Substitutions in a minibinder against a virion-associated component

Target, a virion-associated component: MTHFKSDAAKGKTPVTYPRGAGYATTQRYVATIPATAAVGDIVEIACIPPGCRPVEAVIDADGAVSGDIGVMTGDWGKEDAERTCGAEIAAAQDLTADAVFRPTKPSAYRIPSNDAARGIGVKITTAPTAAVAIGITLTVVA

Starting minibinder: GLLHRLRIASYKKDGDYISILVKAKDGGEDYFDTIRIMDRYADLEGYDVDLFPKPDNYILFELRKRRQ

Co-folded model of the target and the binder:
């Protein structure tokens, strides 16, 4: 299993935070799923900041791939082979070229807050044949 | 000053830039207090602030001096 990261997950771009209880922020996170990505590989893309819970997500992709989309175990951006990726947002979601969707699973709207920053990632279930640009526009509430 | 209220793990100033690694306590409420204190310091001293969450409840703050 290979762990790919968005620029945000690499620490190259900052994370937007709600500045008070009950406030919300929206940030678009982008990553490239490499053409070499294999089934079981994980792409860590968006951050759930500490003390926040996601209330909305919009996922977009420009190429053919499928994957589970959900909360990663362990801390945001941490290199750790034991980290896994859930399917709270989508299971085996087909990310076809120019695909845009909002989660239809109730579990996507029931992700609790946590004291640690967490990642939202994609675990590949059908490998791509070319690089795929993927975006997650995430809204979190403090 | 305000920074003494924070658990600073690392402080590095290079001209118009300050990089500050802070240990936020357990829980989201302490996290927001950390951000609020940093925001107030940055506003008083004339800096823009970027935030980078790190493992183990650290936050990296990057402050850049405003020209305006």
């Amino acid at each position: 299993m290979t762990h790919f990261k968005s620029d945000a997950a690499k620490g190259k771009t900052p994370v937007t935070y709600p500045r008070g209880a009950g406030y919300a922020t929206t940030q678009r996170y982008v990553a490239t799923i490499p053409a070499t990505a294999a089934v079981g590989d994980i792409v860590e893309i968006a951050c759930i900041p500490p003390g926040c819970r996601p209330v909305e997500a919009v996922i977009d992709a420009d190429g053919a791939v499928s994957g589970d989309i959900g909360v990663m175990t362990g801390d945001w951006g941490k290199e750790d082979a034991e980290r896994t990726c859930g399917a709270e947002i989508a299971a085996a979601q087909d990310l076809t070229a120019d695909a845009v969707f909002r989660p239809t699973k109730p579990s996507a709207y029931r992700i609790p807050s946590n004291d640690a920053a967490r990642g939202i990632g994609v675990k590949i279930t059908t490998a791509p044949t070319a690089a795929v640009a993927i975006g997650i526009t995430l809204t979190v509430v403090a | 000053g305000l920074l003494h209220r924070l658990r600073i793990a690392s402080y590095k100033k290079d001209g118009d830039y300050i990089s500050i690694l802070v240990k936020a306590k357990d829980g989201g409420e302490d996290y927001f207090d950390t951000i609020r204190i940093m925001d107030r310091y940055a506003d008083l001293e004339g800096y823009d602030v970027d935030l980078f969450p790190k493992p183990d409840n650290y936050i990296l703050f990057e402050l850049r001096k405003r020209r305006q």

Every structure and effect described here comes from computational prediction of the binding interface, and none is measured.

What do Phe52→Trp and Pro53→Ala do to the starting binder, the first parent sequence? Its Phe52 rests against target Gly11, Thr13 and Pro14, and its Pro53 against target Val15 and Trp76.

Result: The pair is predicted to be very harmful, and the parent sequence stays. No reliable complex emerges, so either substitution could be responsible.

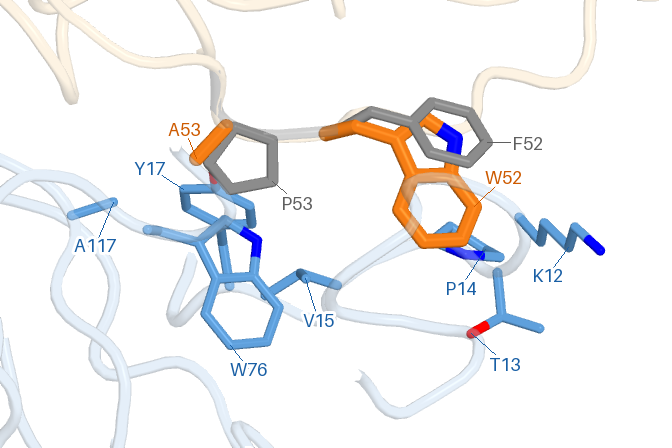
Phe52→Trp and Pro53→Ala overlaid on the parent pose near target Pro14, Val15 and Trp76, with old side chains gray, new ones orange and target residues blue. Dashes in these pictures mark polar contacts in a single prediction; only those that persist from model to model count as bonds in the text.

What about Tyr31→Met with Asp50→Tyr? The binder's helical Tyr31 contacts target Tyr17 and Pro50, while its strand residue Asp50 meets target Pro14.

Result: Predicted binding strengthens, and this design becomes the parent sequence. Met31 keeps target Pro50, leaves Tyr17 and reaches Asp115, adding a backbone hydrogen bond. Binder Tyr50 stays on Pro14, and Pro53 gains target Ala117. A flexible chain at 31 or a ring against proline may help, but their effects cannot be separated.

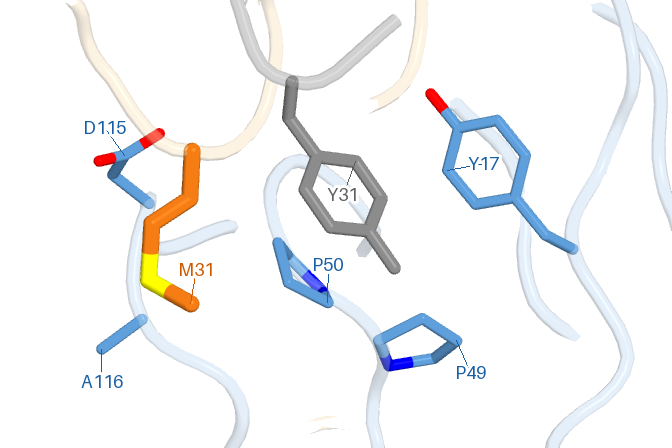
Tyr31→Met beside target Tyr17, Pro50 and Asp115.

How do Leu51→Phe and Asp56→Ile fare? Binder Leu51 pairs its backbone with target Val15 and leans on Tyr17. Binder Asp56 has a backbone hydrogen bond to the like-charged target Asp75 and a salt bridge to Lys78.

Result: They are predicted to weaken binding greatly and are dropped. Phe51 keeps the backbone pairing, but Ile56 only grazes Asp75, and the binder loses contacts with Trp76 and Lys78. Removing the charge that pairs with Lys78 may loosen this end of the strand.

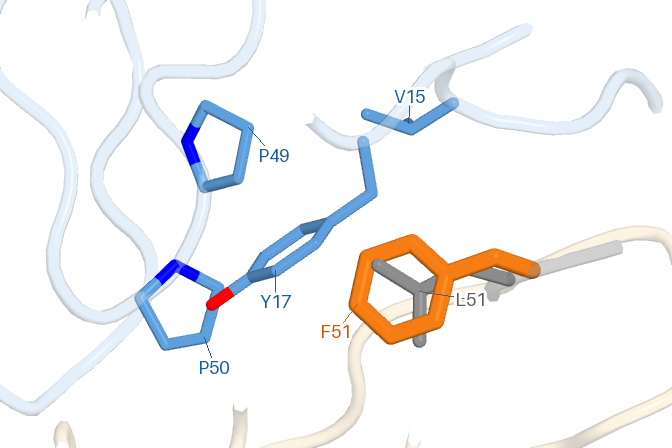
Leu51→Phe beside target Val15 and Tyr17.

What happens with Asp39→Glu and Asp43→Tyr? On the binder helix, Asp39 forms a salt bridge with target Arg19, which Asp43 merely brushes.

Result: The design is predicted to be harmful and is not kept. Glu39 loses the salt bridge, and Tyr43 finds no lasting partner. Glutamate has the same charge as aspartate, so its extra length may misplace that charge.

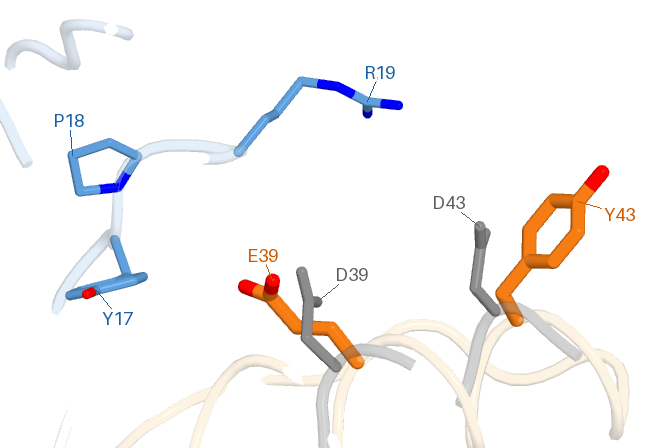
Asp39→Glu and Asp43→Tyr near target Arg19.

What follows from Asp30→Asn and Leu51→Lys? Binder Asp30 lies against the like-charged target Asp115, and Leu51 holds Val15 and Tyr17.

Result: Weaker binding is predicted, so the parent sequence stands. The binder shifts, Asn30 leaves the target, and Lys51 keeps Tyr17 but loses the backbone bond to Val15. The Arg19 salt bridge also goes. These losses probably outweigh any relief of repulsion.

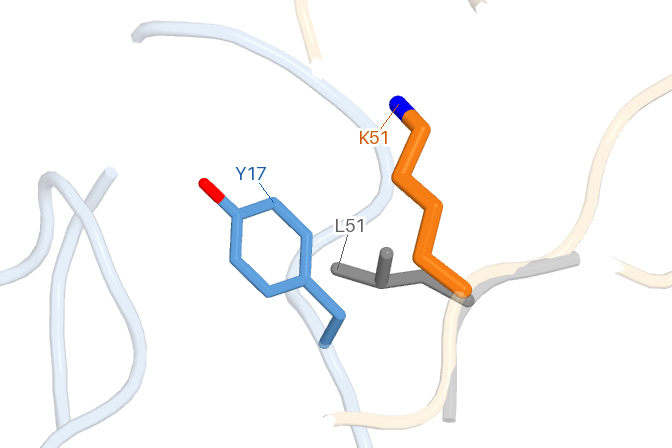
Leu51→Lys beside target Tyr17, with the old binder overlaid on the new pose.

What if Leu51→Phe comes with Pro53→Tyr? Binder Leu51 lies along target Val15 and Tyr17, and Pro53 sits among Val15, Trp76 and Ala117.

Result: This discarded pair is predicted to be severely harmful. The binder cannot be placed with confidence. Both alanine and tyrosine at 53 now accompany that outcome, hinting that proline's compact, rigid ring matters.

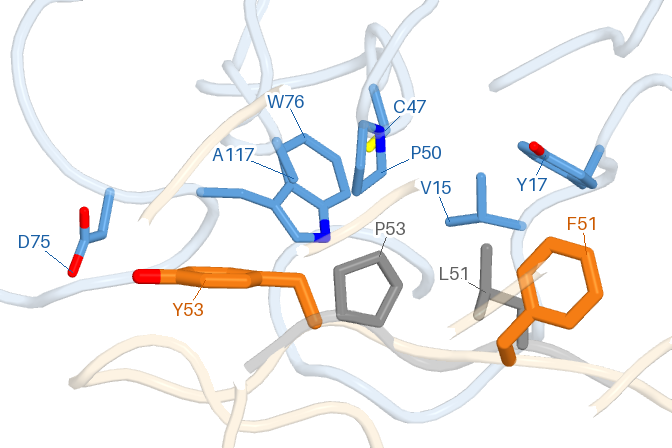
Leu51→Phe and Pro53→Tyr overlaid on the parent pose near target Val15, Tyr17 and Trp76.

How about Ile35→Gln and Pro55→Ile? Binder Ile35 touches target Tyr17 and Pro50, and binder Pro55 touches Asp75 and Lys78.

Result: Predicted binding falls sharply, and neither is retained. The pose is uncertain. A polar amide may suit the two target rings poorly, or the strand may need its proline.

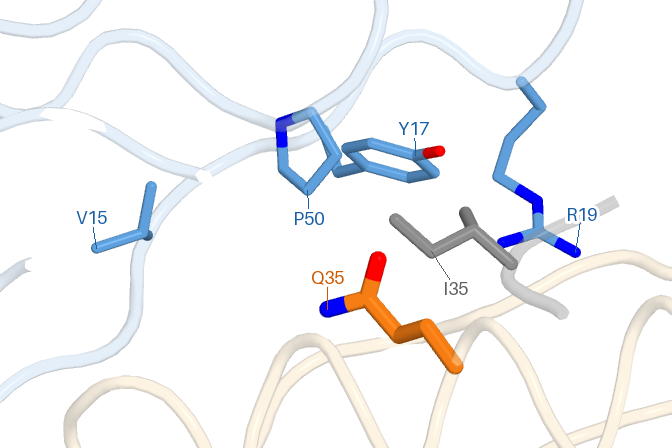
Ile35→Gln near target Tyr17 and Pro50.

What do Asp39→Ser and Lys54→Glu bring? Binder Asp39 pairs with target Arg19, while Lys54 just skims Gly11.

Result: They are predicted to do great harm and are set aside. Ser39 touches Tyr17 and hydrogen-bonds to the Arg19 backbone, but cannot form a salt bridge. Glu54 has no stable contact. Binder Val49 gains backbone pairing with Tyr17, while the strand's other end loses contacts with Val15, Asp75 and Lys78. As with glutamate at 39, the missing salt bridge may contribute.

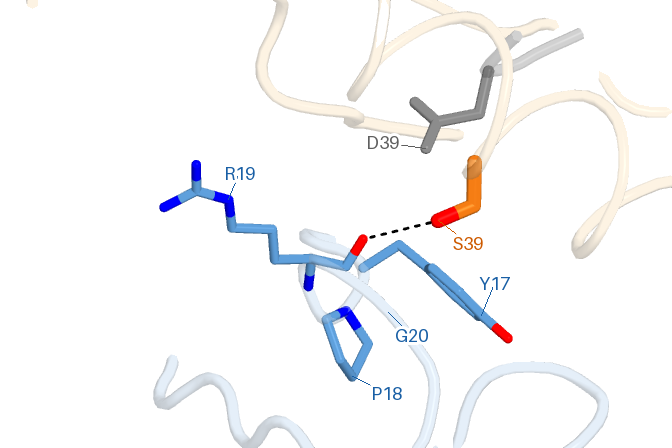
Ser replacing Asp39 (Asp39→Ser) near target Tyr17 and Arg19.

What is the effect of Arg36→Lys with Leu51→Tyr? Binder Arg36 lightly touches target Arg19 and Gly20, and Leu51 adjoins Val15 and Tyr17.

Result: The combination is predicted to weaken binding, leaving the parent sequence in place. Tyr51 preserves leucine's contacts, but Lys36 drifts off the target, the binder shifts, and Pro53 loses Ala117. The bulkier ring may alter how the strand sits.

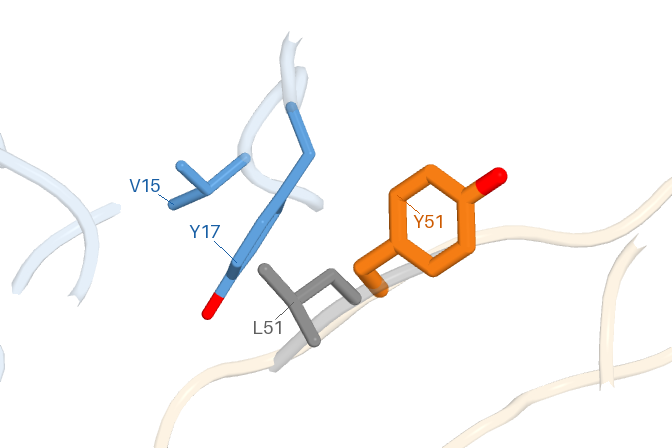
Leu51→Tyr beside target Val15 and Tyr17.

What comes of Met31→Gln and Ile35→Val? Binder Met31 contacts target Pro50 and Asp115, and Ile35 contacts Tyr17 and Pro50.

Result: The pair is predicted to be helpful and gives the new parent sequence. Gln31 keeps methionine's contacts, including the backbone bond to Asp115, and adds Ala116. Val35 retains both partners, and binder Phe32 gains Pro50. A smaller hydrophobic residue may let the helix settle closer, and an amide may suit the polar loop, though neither is tested alone.

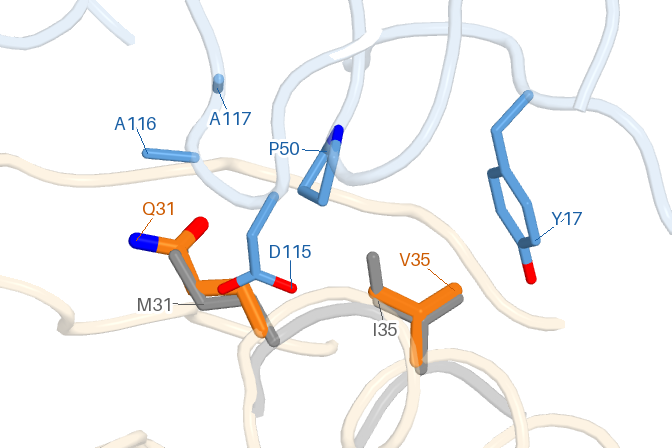
Met31→Gln and Ile35→Val among target Tyr17, Pro50, Asp115 and Ala116.

How does Leu51→Tyr do alongside Asn57→His? Binder Leu51 still meets target Val15 and Tyr17, and the loop residue Asn57 grazes Asp75.

Result: Much weaker binding is predicted, and the design is dropped. Tyr51 keeps the same partners and His57 reaches Asp115, but binder Gln31 loses Ala116, and Phe32 and Val35 lose Pro50. The added bulk may unseat the helix.

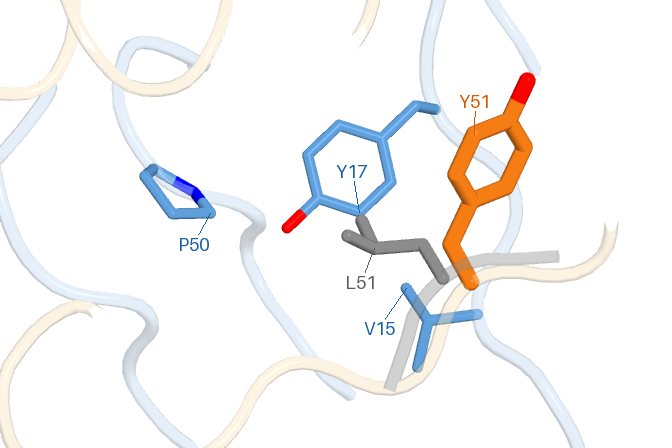
Leu51→Tyr near target Val15, Tyr17 and Pro50.

What about Asp30→His with Pro55→Thr? Binder Asp30 neighbours target Asp115, and Pro55 rests on Lys78.

Result: These are predicted to be strongly harmful and go no further. No dependable pose is found, as when isoleucine replaced Pro55, so proline may help hold the strand's end in shape.

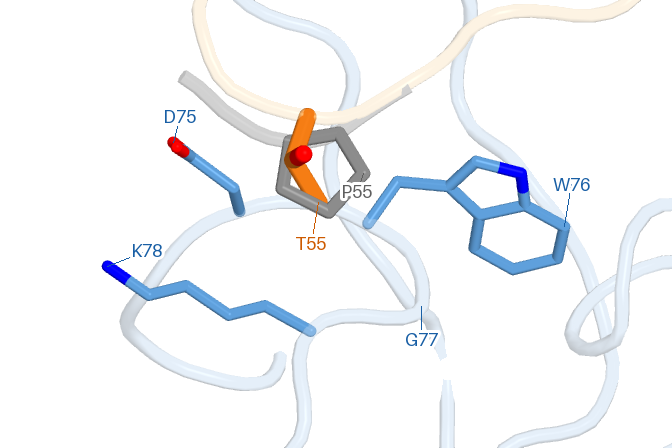
Pro55→Thr near target Asp75 and Lys78.

What happens with Phe52→Trp and Lys54→Leu? Binder Phe52 covers target Gly11, Thr13 and Pro14, while Lys54 brushes Gly11 and Trp76.

Result: Predicted binding drops steeply, so the parent sequence is unchanged. Trp52 keeps those partners and adds a hydrogen bond to the Gly11 backbone, while Leu54 skims only Trp76. The contacts do not explain the drop.

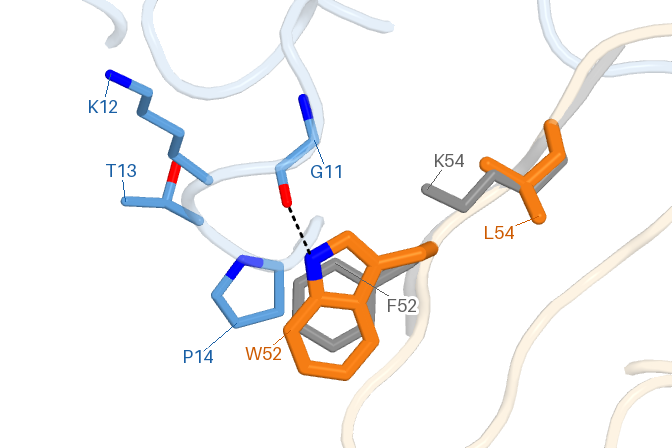
Phe52→Trp and Lys54→Leu beside target Gly11, Thr13 and Pro14.

What do Asp30→Lys and Phe52→Val do? Binder Asp30 sits by target Asp115, and Phe52 spans Gly11, Thr13 and Pro14.

Result: A large loss of binding is predicted, and both are discarded. Lys30 makes a backbone hydrogen bond to Asp115 but no salt bridge. Val52 loses Thr13, and binder Asp39 loses a hydrogen bond to Tyr17. Valine may be too small to cover this loop.

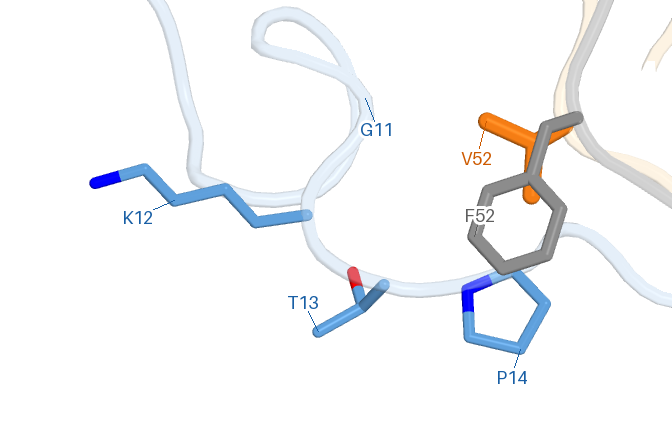
Phe52→Val beside target Gly11, Thr13 and Pro14.

How do Val49→Ala and Lys54→Val fare? Binder Val49 only grazes target Tyr17, as Lys54 does Gly11 and Trp76.

Result: The design is predicted to be very harmful and is not adopted. Ala49 still grazes Tyr17, and Val54 loses touch with the target. Such small contact changes leave the result unexplained, though the binder's own fold might be affected.

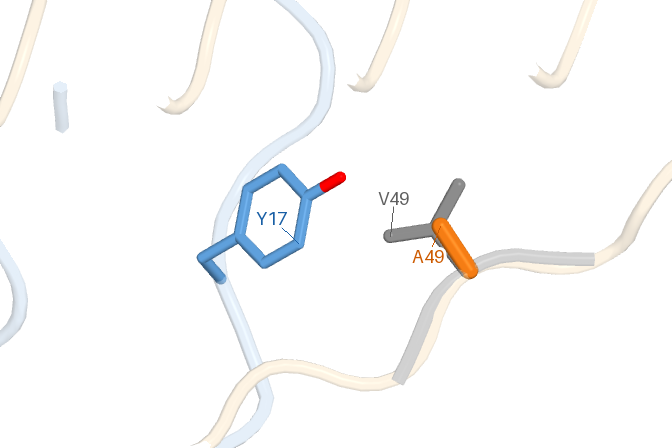
Val49→Ala near target Tyr17.

What follows from Asp30→Glu and Arg36→Trp? Binder Asp30 contacts target Asp115, and Arg36 now lies against Gly20.

Result: The pair is predicted to weaken binding drastically and is left behind. With no trustworthy complex, the cause is uncertain, but a rigid indole may fit poorly against the Gly20 loop.

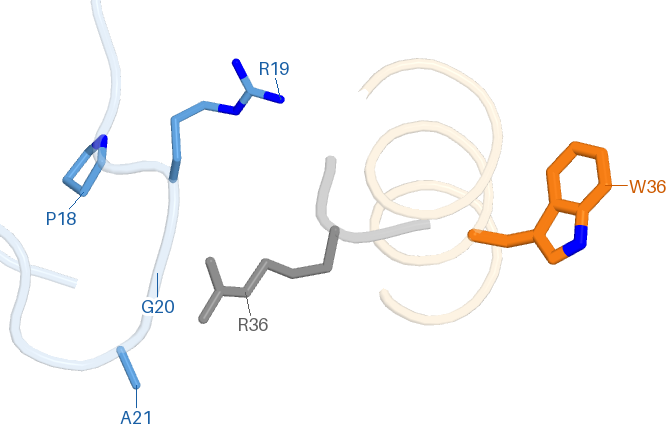
Arg36→Trp overlaid on the parent pose near target Arg19 and Gly20.

What if Arg36→Trp comes with Asn57→Leu? Binder Arg36 touches target Gly20, and Asn57 makes slight contact with Asp75.

Result: Severe harm is predicted, and the parent sequence remains. The pose is again unresolved. Tryptophan at 36 is shared with the previous design, making it the likelier cause.

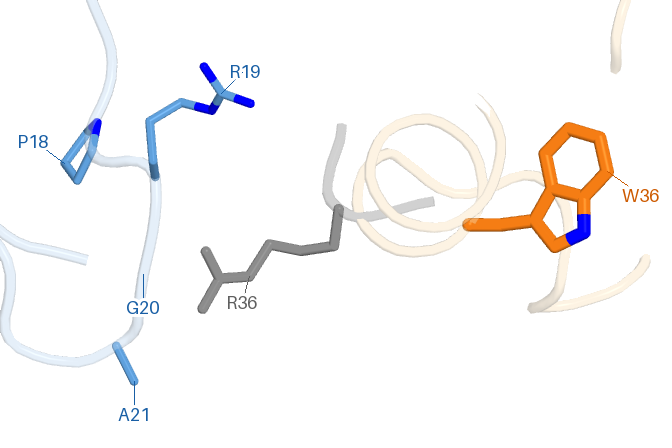
Arg36→Trp overlaid on the parent pose beside target Pro18, Arg19 and Gly20.

What comes of Phe52→Leu and Pro55→Arg? Binder Phe52 lies over target Gly11, Thr13 and Pro14, and Pro55 against Lys78.

Result: Binding is predicted to be far weaker, and neither is kept. Leu52 loses Thr13, and Arg55 leaves the target, perhaps repelled by Lys78. The binder shifts, so Arg19 forms its salt bridge with binder Asp48 instead of Asp39, and Leu51 loses Tyr17.

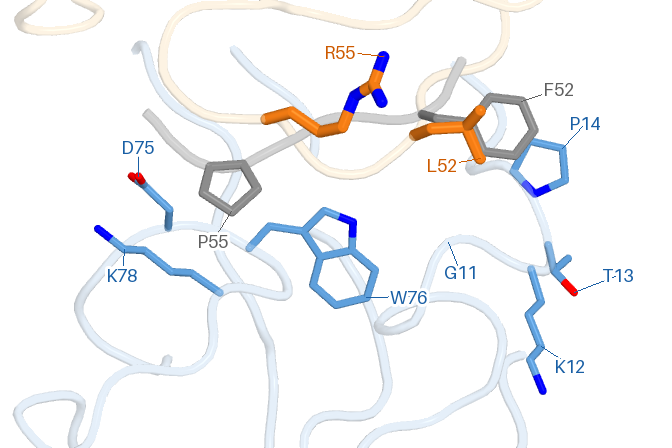
Phe52→Leu and Pro55→Arg near target Thr13, Pro14 and Lys78.

The best design carries Tyr31→Gln, Ile35→Val and Asp50→Tyr. Its modelled interface is confident, and it is predicted to bind far better than the start.

Final sequence: GLLHRLRIASYKKDGDYISILVKAKDGGEDQFDTVRIMDRYADLEGYDVYLFPKPDNYILFELRKRRQ

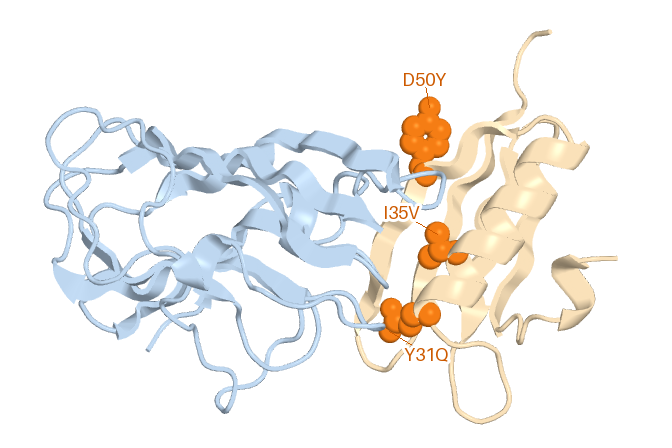
The final complex, with the target pale blue, the binder pale orange and side chains that differ from the start as orange spheres.

Since substitutions come in pairs, preferences at single positions are inferences. On the binder helix, the predictions favor a flexible, polar Gln31 by target Asp115 and Ala116, Phe32 against Pro50, Gly51 and Ala142, and a small hydrophobic Val35 against Tyr17 and Pro50. They also favor a short acid, Asp39, paired with target Arg19.

Along the binder strand, they favor Tyr50 on target Pro14, Leu51 on Tyr17 with its backbone paired to Val15, and Phe52 over Gly11, Thr13 and Pro14. Compact prolines suit 53, by Trp76, and 55, by Lys78, which also pairs with binder Asp56.

The predictions argue against aromatics or lysine at binder position 51, larger or smaller residues at 52, tryptophan at 36, and losing either proline or either salt bridge. Every design replacing Asp30 or Lys54 also fares worse, so a nearby like charge or a faint contact is not enough reason to change a residue.